Side-chain changes in a minibinder against a Collinsella MoaB/Mog domain-containing protein

The target was a MoaB/Mog domain-containing protein from Collinsella.

Target sequence: MDISFAVITCSDTRDLTRDEAGAALKRLVLEAGWSVASHVVVKDEQEQIALAIVDACDQVDADIVITCGGTGLSLRDVTPEATRSVCDRDVPGIAEAMRAYSMTKTRRAMLSRAVCMQRGRHLVINFPGSTKAALECWEGISDQLEHACKMTAGCGH

Starting sequence of the 67-residue binder: SADEDREAIIQLMKAAWREFRARAEAEGRDADAERTKFYEQFMEEESPEDLEILRAALRAREERRRQ

Predicted starting complex, target first:
Amino acid sequence: MDISFAVITCSDTRDLTRDEAGAALKRLVLEAGWSVASHVVVKDEQEQIALAIVDACDQVDADIVITCGGTGLSLRDVTPEATRSVCDRDVPGIAEAMRAYSMTKTRRAMLSRAVCMQRGRHLVINFPGSTKAALECWEGISDQLEHACKMTAGCGH
Amino acid sequence: SADEDREAIIQLMKAAWREFRARAEAEGRDADAERTKFYEQFMEEESPEDLEILRAALRAREERRRQ
Repeated sequence: MDISFAVITCSDTRDLTRDEAGAALKRLVLEAGWSVASHVVVKDEQEQIALAIVDACDQVDADIVITCGGTGLSLRDVTPEATRSVCDRDVPGIAEAMRAYSMTKTRRAMLSRAVCMQRGRHLVINFPGSTKAALECWEGISDQLEHACKMTAGCGH
Repeated sequence: SADEDREAIIQLMKAAWREFRARAEAEGRDADAERTKFYEQFMEEESPEDLEILRAALRAREERRRQ
């Protein structure tokens, strides 16, 4: 099945021309045979991230929304909070699996505050901001994404 | 209420996007390629007071979601 993604990079310092992690995630989506409907960069501000998530779900109408960055322990890291502020249902198993897989690569993964939630039929998944960590998180959960979309009633069809 | 404030601002953002898209299309531009620019403009055009109302509304919902 084709799966449509939106990528939201959350960073005070990156822009679209300097978003290595976001670009790498887009390549992985395309390599899986899926599509990227949107890629934006917003600041590490709760309101910007929250509005970008809403836009990705409600206006872009992507099946899966990936955030990239803002999941660590810095007081500027607010992506999990932004996600909770505009999503409805927690999907703890995906975030747990990402951390568990990343723990096989580095014990620093236990410091991740990443969440996964649903907004309606849309799945919103927080990825870390470094390219290496983002690619490892993708490897840990990408094999479940097609099934997850089927479970949400075939992406609303 | 905080829920109403959050939803009102979400609807304001959605309406602003549709207007931005319509203007871009009328000028032969690709609105989707300019989404990051749209967010920058929207955030700059909102008053600091309105942004604080939005932040408070989002935090209130986030706290309820944790419970």

All structures described here, and every gain, loss or lack of change, were estimated by computation rather than measured.

The first variant carried R65E and ranked lower than the starting design, which remained the parent sequence. In the binder's third helix, Arg65 had rested against target Arg84 and Asp88 and hydrogen-bonded to the Asp88 backbone. Glutamate's side chain cannot donate that bond and would bring negative charge toward the aspartate. The variant could not be placed reliably on the target, however, so this explanation was tentative.

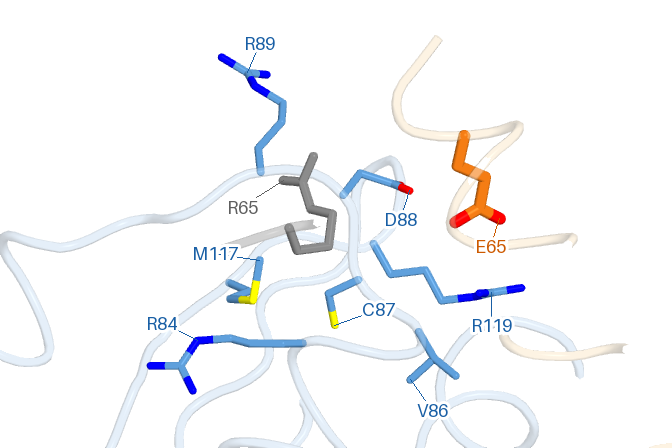
R65E overlaid on the parent's pose, with the old side chain in gray, the new one in orange and target residues, including Arg84 and Asp88, in blue. The close-ups each come from a single predicted structure, whose polar contacts are dashed; some don't hold up in repeat predictions, and the text doesn't count them.

R35L, in the second helix, was predicted to destabilize the complex severely. Binder Arg35 had lain against target Val40 and Val60 while forming a salt bridge with Asp55. Arginine suits such a mixed surface because its hydrocarbon stem ends in a positive charge. Leucine offers only the hydrocarbon, and the variant had no dependable binding arrangement.

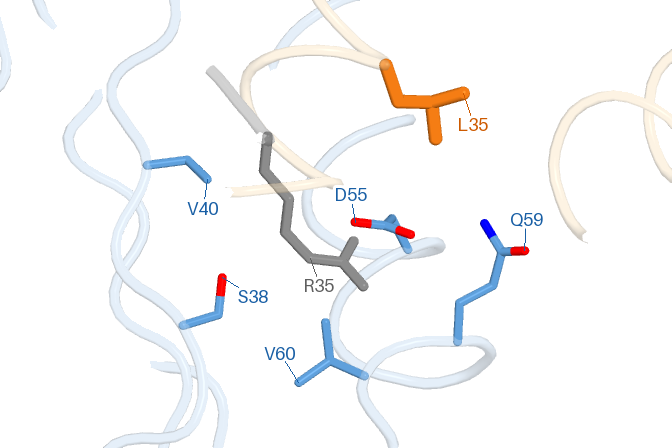
R35L superimposed on the parent's pose, near target Val40, Asp55 and Val60.

With E46M, the design ranked far higher and became the parent sequence. Glu46, in a binder loop, had made no lasting contact, whereas methionine grazed target Leu51. Elsewhere, the binder's own Leu51 gained contact with target Glu47, and binder Arg61 lost a hydrogen bond to the target's Arg84 backbone. Replacing a charge with a nonpolar group near a leucine may have helped, though such modest contact changes did not fully explain so large a gain.

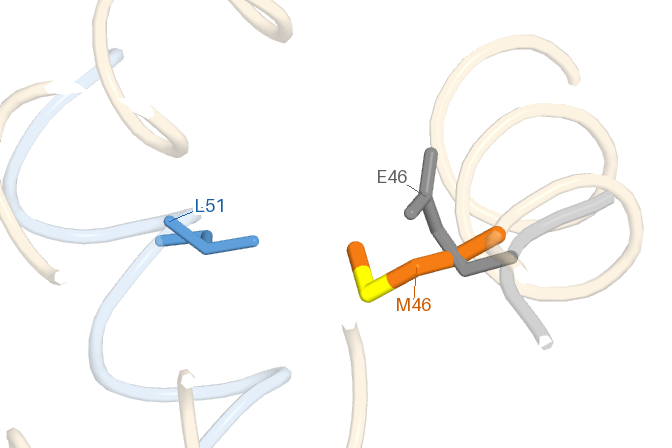
E46M beside target Leu51.

T36V and R59L together lowered the predicted affinity, and neither was kept. Thr36, in the binder's second helix, had hydrogen-bonded to the backbone of target Val41. Valine is similar in shape but lacks the hydroxyl, and it lay against target Leu16 and Val40 instead. Binder position 59, in the third helix, only brushed target Gln46 with either side chain. The missing hydrogen bond was a plausible cause, but this variant could not separate the two mutations.

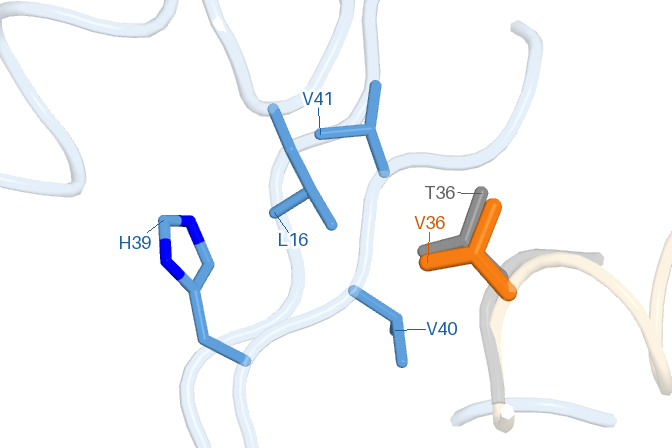
T36V with target Leu16, His39, Val40 and Val41.

The pair M43R and L58R was predicted to be very damaging. Met43 in the binder's second helix had contacted target Glu47 and Gln48, while Leu58 in its third helix had fitted against target Glu47, Ala50 and Ser85. Arginines might seem attractive near a glutamate, yet no convincing complex emerged. Two long, charged side chains may have been hard to accommodate, though the share of each was unknown.

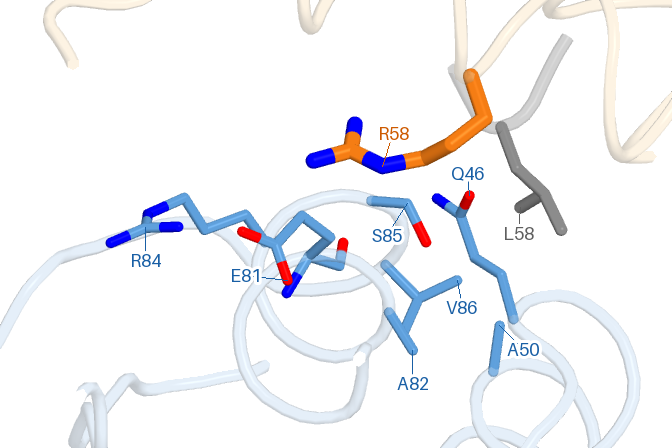
L58R laid onto the parent's pose, among target residues including Ala50, Glu81 and Ser85.

R65E was tried again, now on the parent sequence containing Met46, and was predicted to be tolerated, ranking about the same. Glutamate stayed against target Arg84 but gave up the contacts with Asp88. Binder Arg61 also lost its bond to the target's Ser85 backbone, and binder Glu62 lost a salt bridge to target Arg84. The mutation was not kept, but it showed that an effect can depend on background: perhaps this parent could better absorb losses at one end of the interface.

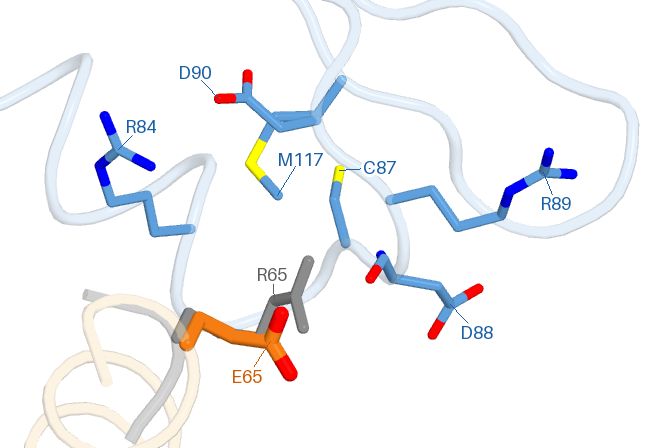
R65E near target Arg84, Cys87 and Asp88.

The F42L variant was predicted to bind far more weakly. From the binder's second helix, Phe42 had pressed its ring against target Leu51, and without it the binder's placement became uncertain. Leucine is also hydrophobic, so the size or flat face of the ring probably mattered. A substitution that looks conservative can still leave a nonpolar patch poorly covered.

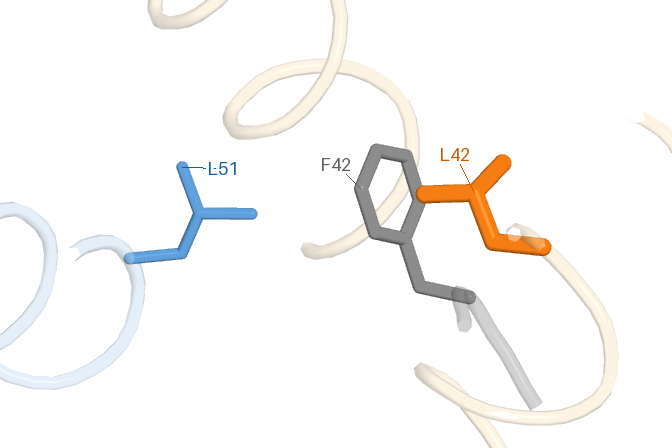
F42L next to target Leu51.

M13L, in the first helix, ranked lower than the parent sequence. Binder Met13 had stretched across target Leu51, Val54 and Asp55, while leucine reached only Leu51. The two side chains have similar volumes, but methionine is longer, unbranched and more flexible, which likely let it follow the surface of the target helix.

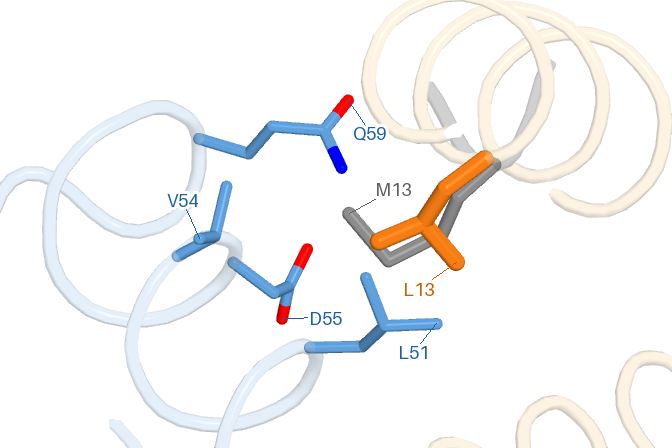
M13L facing target Leu51, Val54 and Asp55.

Predicted affinity was much lower with R35H. Histidine still touched target Val60 and hydrogen-bonded to Asp55, but the salt bridge and the Val40 contact were gone. Losses spread further, including the bond from binder Thr36 to target Val41 and the salt bridge from binder Arg61 to target Asp88. Being shorter and mostly uncharged, histidine apparently could not stand in for arginine even when it found the same acidic partner.

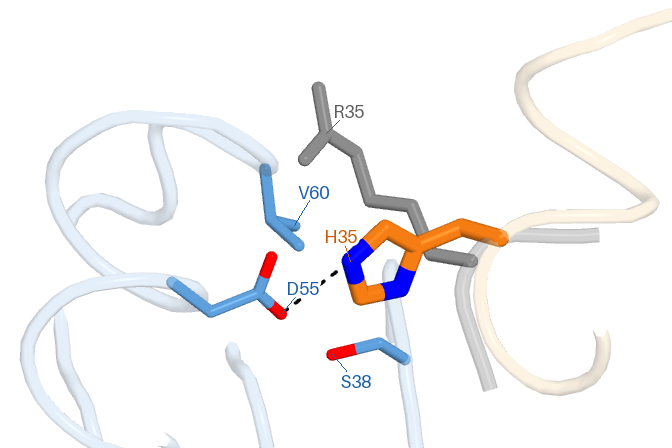
R35H with the parent binder laid onto the new pose, showing target Ser38, Asp55 and Val60.

Y39K, in the second helix, was predicted to be highly damaging. Binder Tyr39 had sat against target Leu51, Ala52 and Asp55 and hydrogen-bonded to the Leu51 backbone. Lysine could in principle pair with the aspartate, but the variant yielded no trustworthy bound structure. A flexible, charged chain was presumably a poor replacement for a rigid ring against this helix.

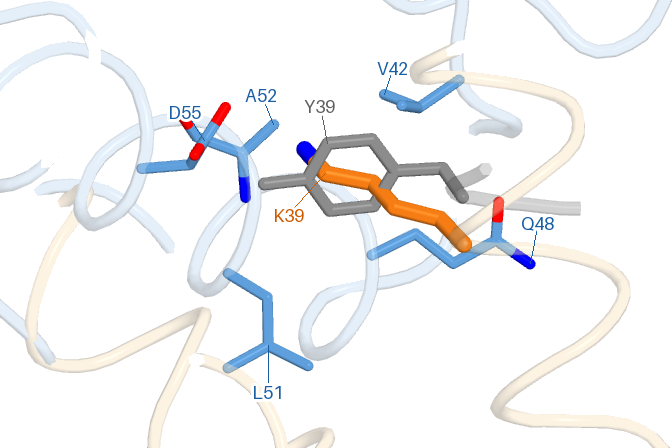
Y39K overlaid on the parent's pose, near target Leu51, Ala52 and Asp55.

R65Q was predicted to stabilize the complex and joined Met46 in the parent sequence. Glutamine kept the contact with target Arg84 and hydrogen-bonded to the backbones of both Cys87 and Asp88, although binder Glu62 lost its salt bridge to target Arg84. A neutral amide can both donate and accept hydrogen bonds, which may have suited this stretch of backbone without placing another positive charge beside the target's arginine.

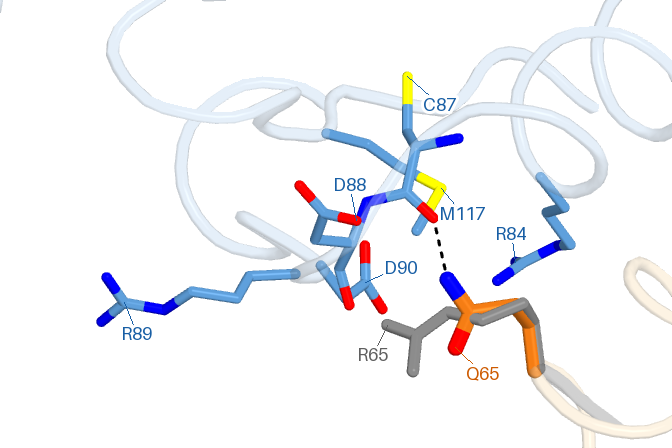
R65Q alongside target Arg84, Cys87 and Asp88.

The variant with W17Q ranked far lower. Trp17, in the binder's first helix, had leaned on target Gln59, whereas glutamine hydrogen-bonded to target Asp55. Binder Asp32 gained contacts with target Ser38 and His39, but binder Met13 lost touch with Asp55, and binder Tyr39 and Gln65 each lost a bond to the target backbone. These scattered changes suggested that the bulky ring had helped seat the whole binder, a role the new polar contacts did not fill.

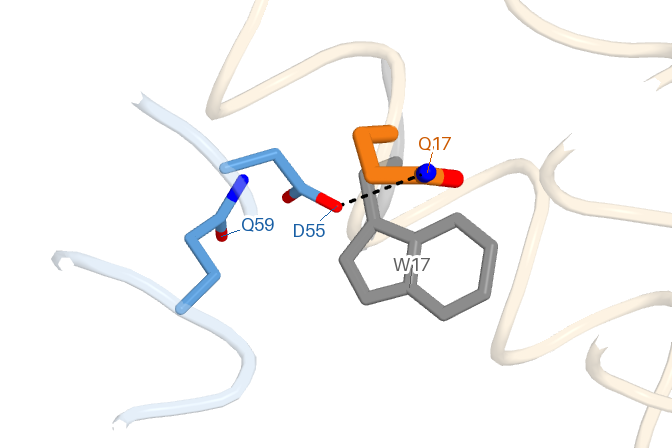
W17Q with target Asp55 and Gln59.

Combining Y39L with L54F was predicted to destabilize the complex greatly. In this parent sequence, Tyr39 had hydrogen-bonded to target Asp55 as well as to the Leu51 backbone, and Leu54, in the binder's third helix, had contacted target Glu47 and Leu51. Leucine's side chain cannot make tyrosine's bonds, and phenylalanine might have crowded its site. With two mutations and no well-defined complex, neither could be singled out.

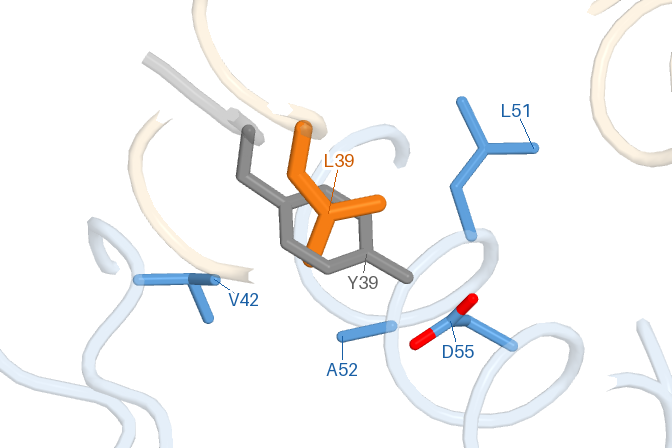
Y39L among target Val42, Leu51, Ala52 and Asp55.

Q65S left the predicted affinity about unchanged, and the parent sequence kept Gln65. Serine touched and hydrogen-bonded to target Arg84, replacing glutamine's bonds to the Cys87 and Asp88 backbones. Binder Arg61 lost its bond to target Ser85, and binder Glu62 its contact with Arg84. The new bond may have offset these losses, suggesting that more than one neutral polar residue could serve here.

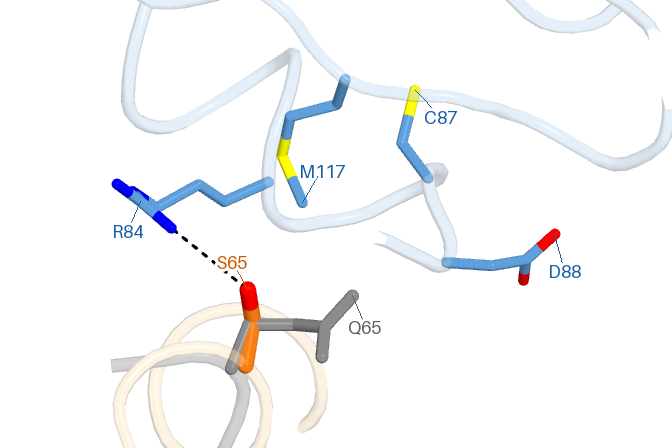
Q65S near target Arg84, Cys87 and Asp88.

With R35I, the binder was predicted to bind much more weakly. Isoleucine might have suited target Val40 and Val60, but it could not replace arginine's salt bridge to Asp55, and the bound position was left unresolved. Taken with leucine and histidine, this pointed to a need for both reach and positive charge at binder position 35.

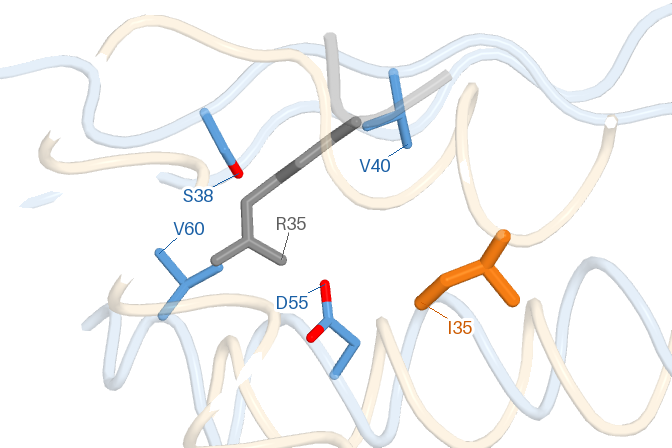
R35I superimposed on the parent's pose, with target Val40, Asp55 and Val60.

M43V lowered the predicted affinity. Binder Met43 had spanned target Glu47 and Gln48, but valine touched only Gln48, and binder Tyr39 lost its bond to the target's Leu51 backbone. Even polar side chains have hydrocarbon stems that a methionine can lie along, and the short, branched valine probably covered too little of them.

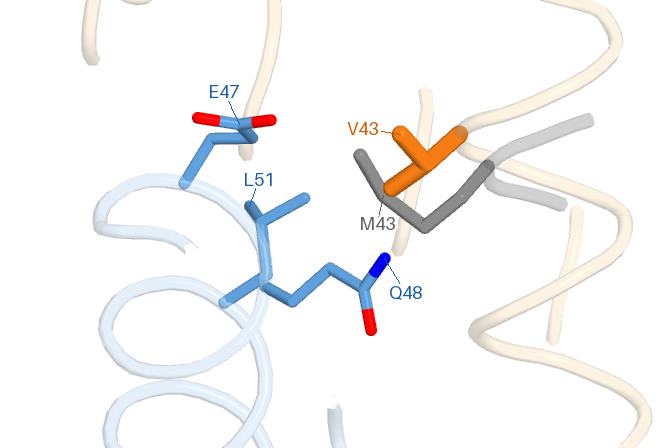
M43V beside target Glu47, Gln48 and Leu51.

T36L was predicted to be damaging. Like valine before it, leucine contacted target Leu16 and Val40 but gave up the hydrogen bond to the Val41 backbone. Binder Met13 gained contact with target Val54, while binder Tyr39 lost its backbone bond to target Leu51. Made alone, this mutation strengthened the inference that threonine's hydroxyl was worth more than added nonpolar contact.

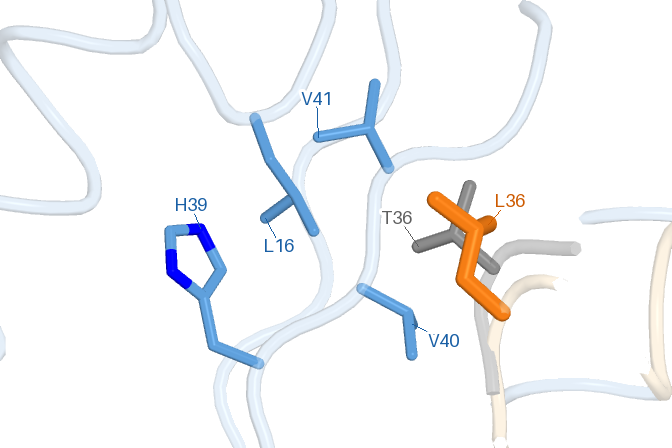
T36L near target Leu16, Val40 and Val41.

Y39H and A56S together were predicted to be advantageous, and both were kept. Like tyrosine, binder His39 lay against target Ala52 and Asp55 and hydrogen-bonded to Asp55, but it exchanged the interactions with target Leu51 for contact with Val42. Binder Met13 also gained contact with target Val54. Position 56, in the binder's third helix, had no persistent target contact before or after. A compact polar ring at position 39 was thus the more visible explanation, but a contribution from Ser56 could not be excluded.

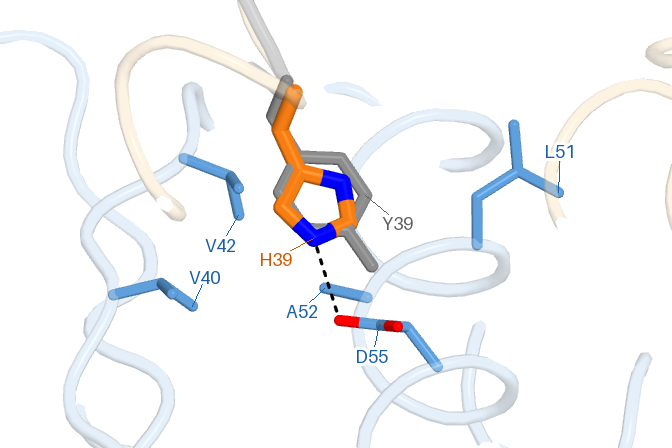
Y39H with target Val42, Leu51, Ala52 and Asp55.

The best design overall combined Y39H, E46M, A56S and R65Q. It ranked far higher than the start, and its interface was predicted with confidence.

Final sequence: SADEDREAIIQLMKAAWREFRARAEAEGRDADAERTKFHEQFMEEMSPEDLEILRSALRAREERQRQ

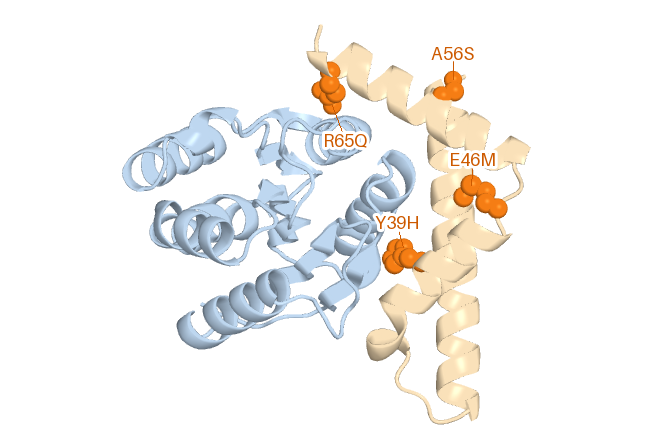
The whole final complex, with the target in pale blue, the binder in pale orange and side chains that differ from the start as orange spheres.

The predictions favored a binder that covered the target helix bearing Glu47, Leu51 and Asp55 with nonpolar side chains of the right shape. On the binder, this meant long methionines at 13 and 43, large aromatic rings at 17 and 42, and methionine rather than glutamate at 46. Binder Leu54 and Leu58 also lined this helix, although they were changed only in double mutants.

The favored polar residues on the binder were Arg35, for its salt bridge to target Asp55, a hydrogen-bonding ring such as histidine or tyrosine at 39, and Thr36, for its bond to the target's Val41 backbone. Near target Arg84 to Asp88, binder Arg61 supplied backbone bonds and a salt bridge but was never varied, while position 65 did best with neutral glutamine or serine. The predictions argued against trading the polar groups at 35 and 36 for hydrocarbon, shortening the nonpolar side chains that met the target, or introducing positive charge at 39 or at 43 and 58 together.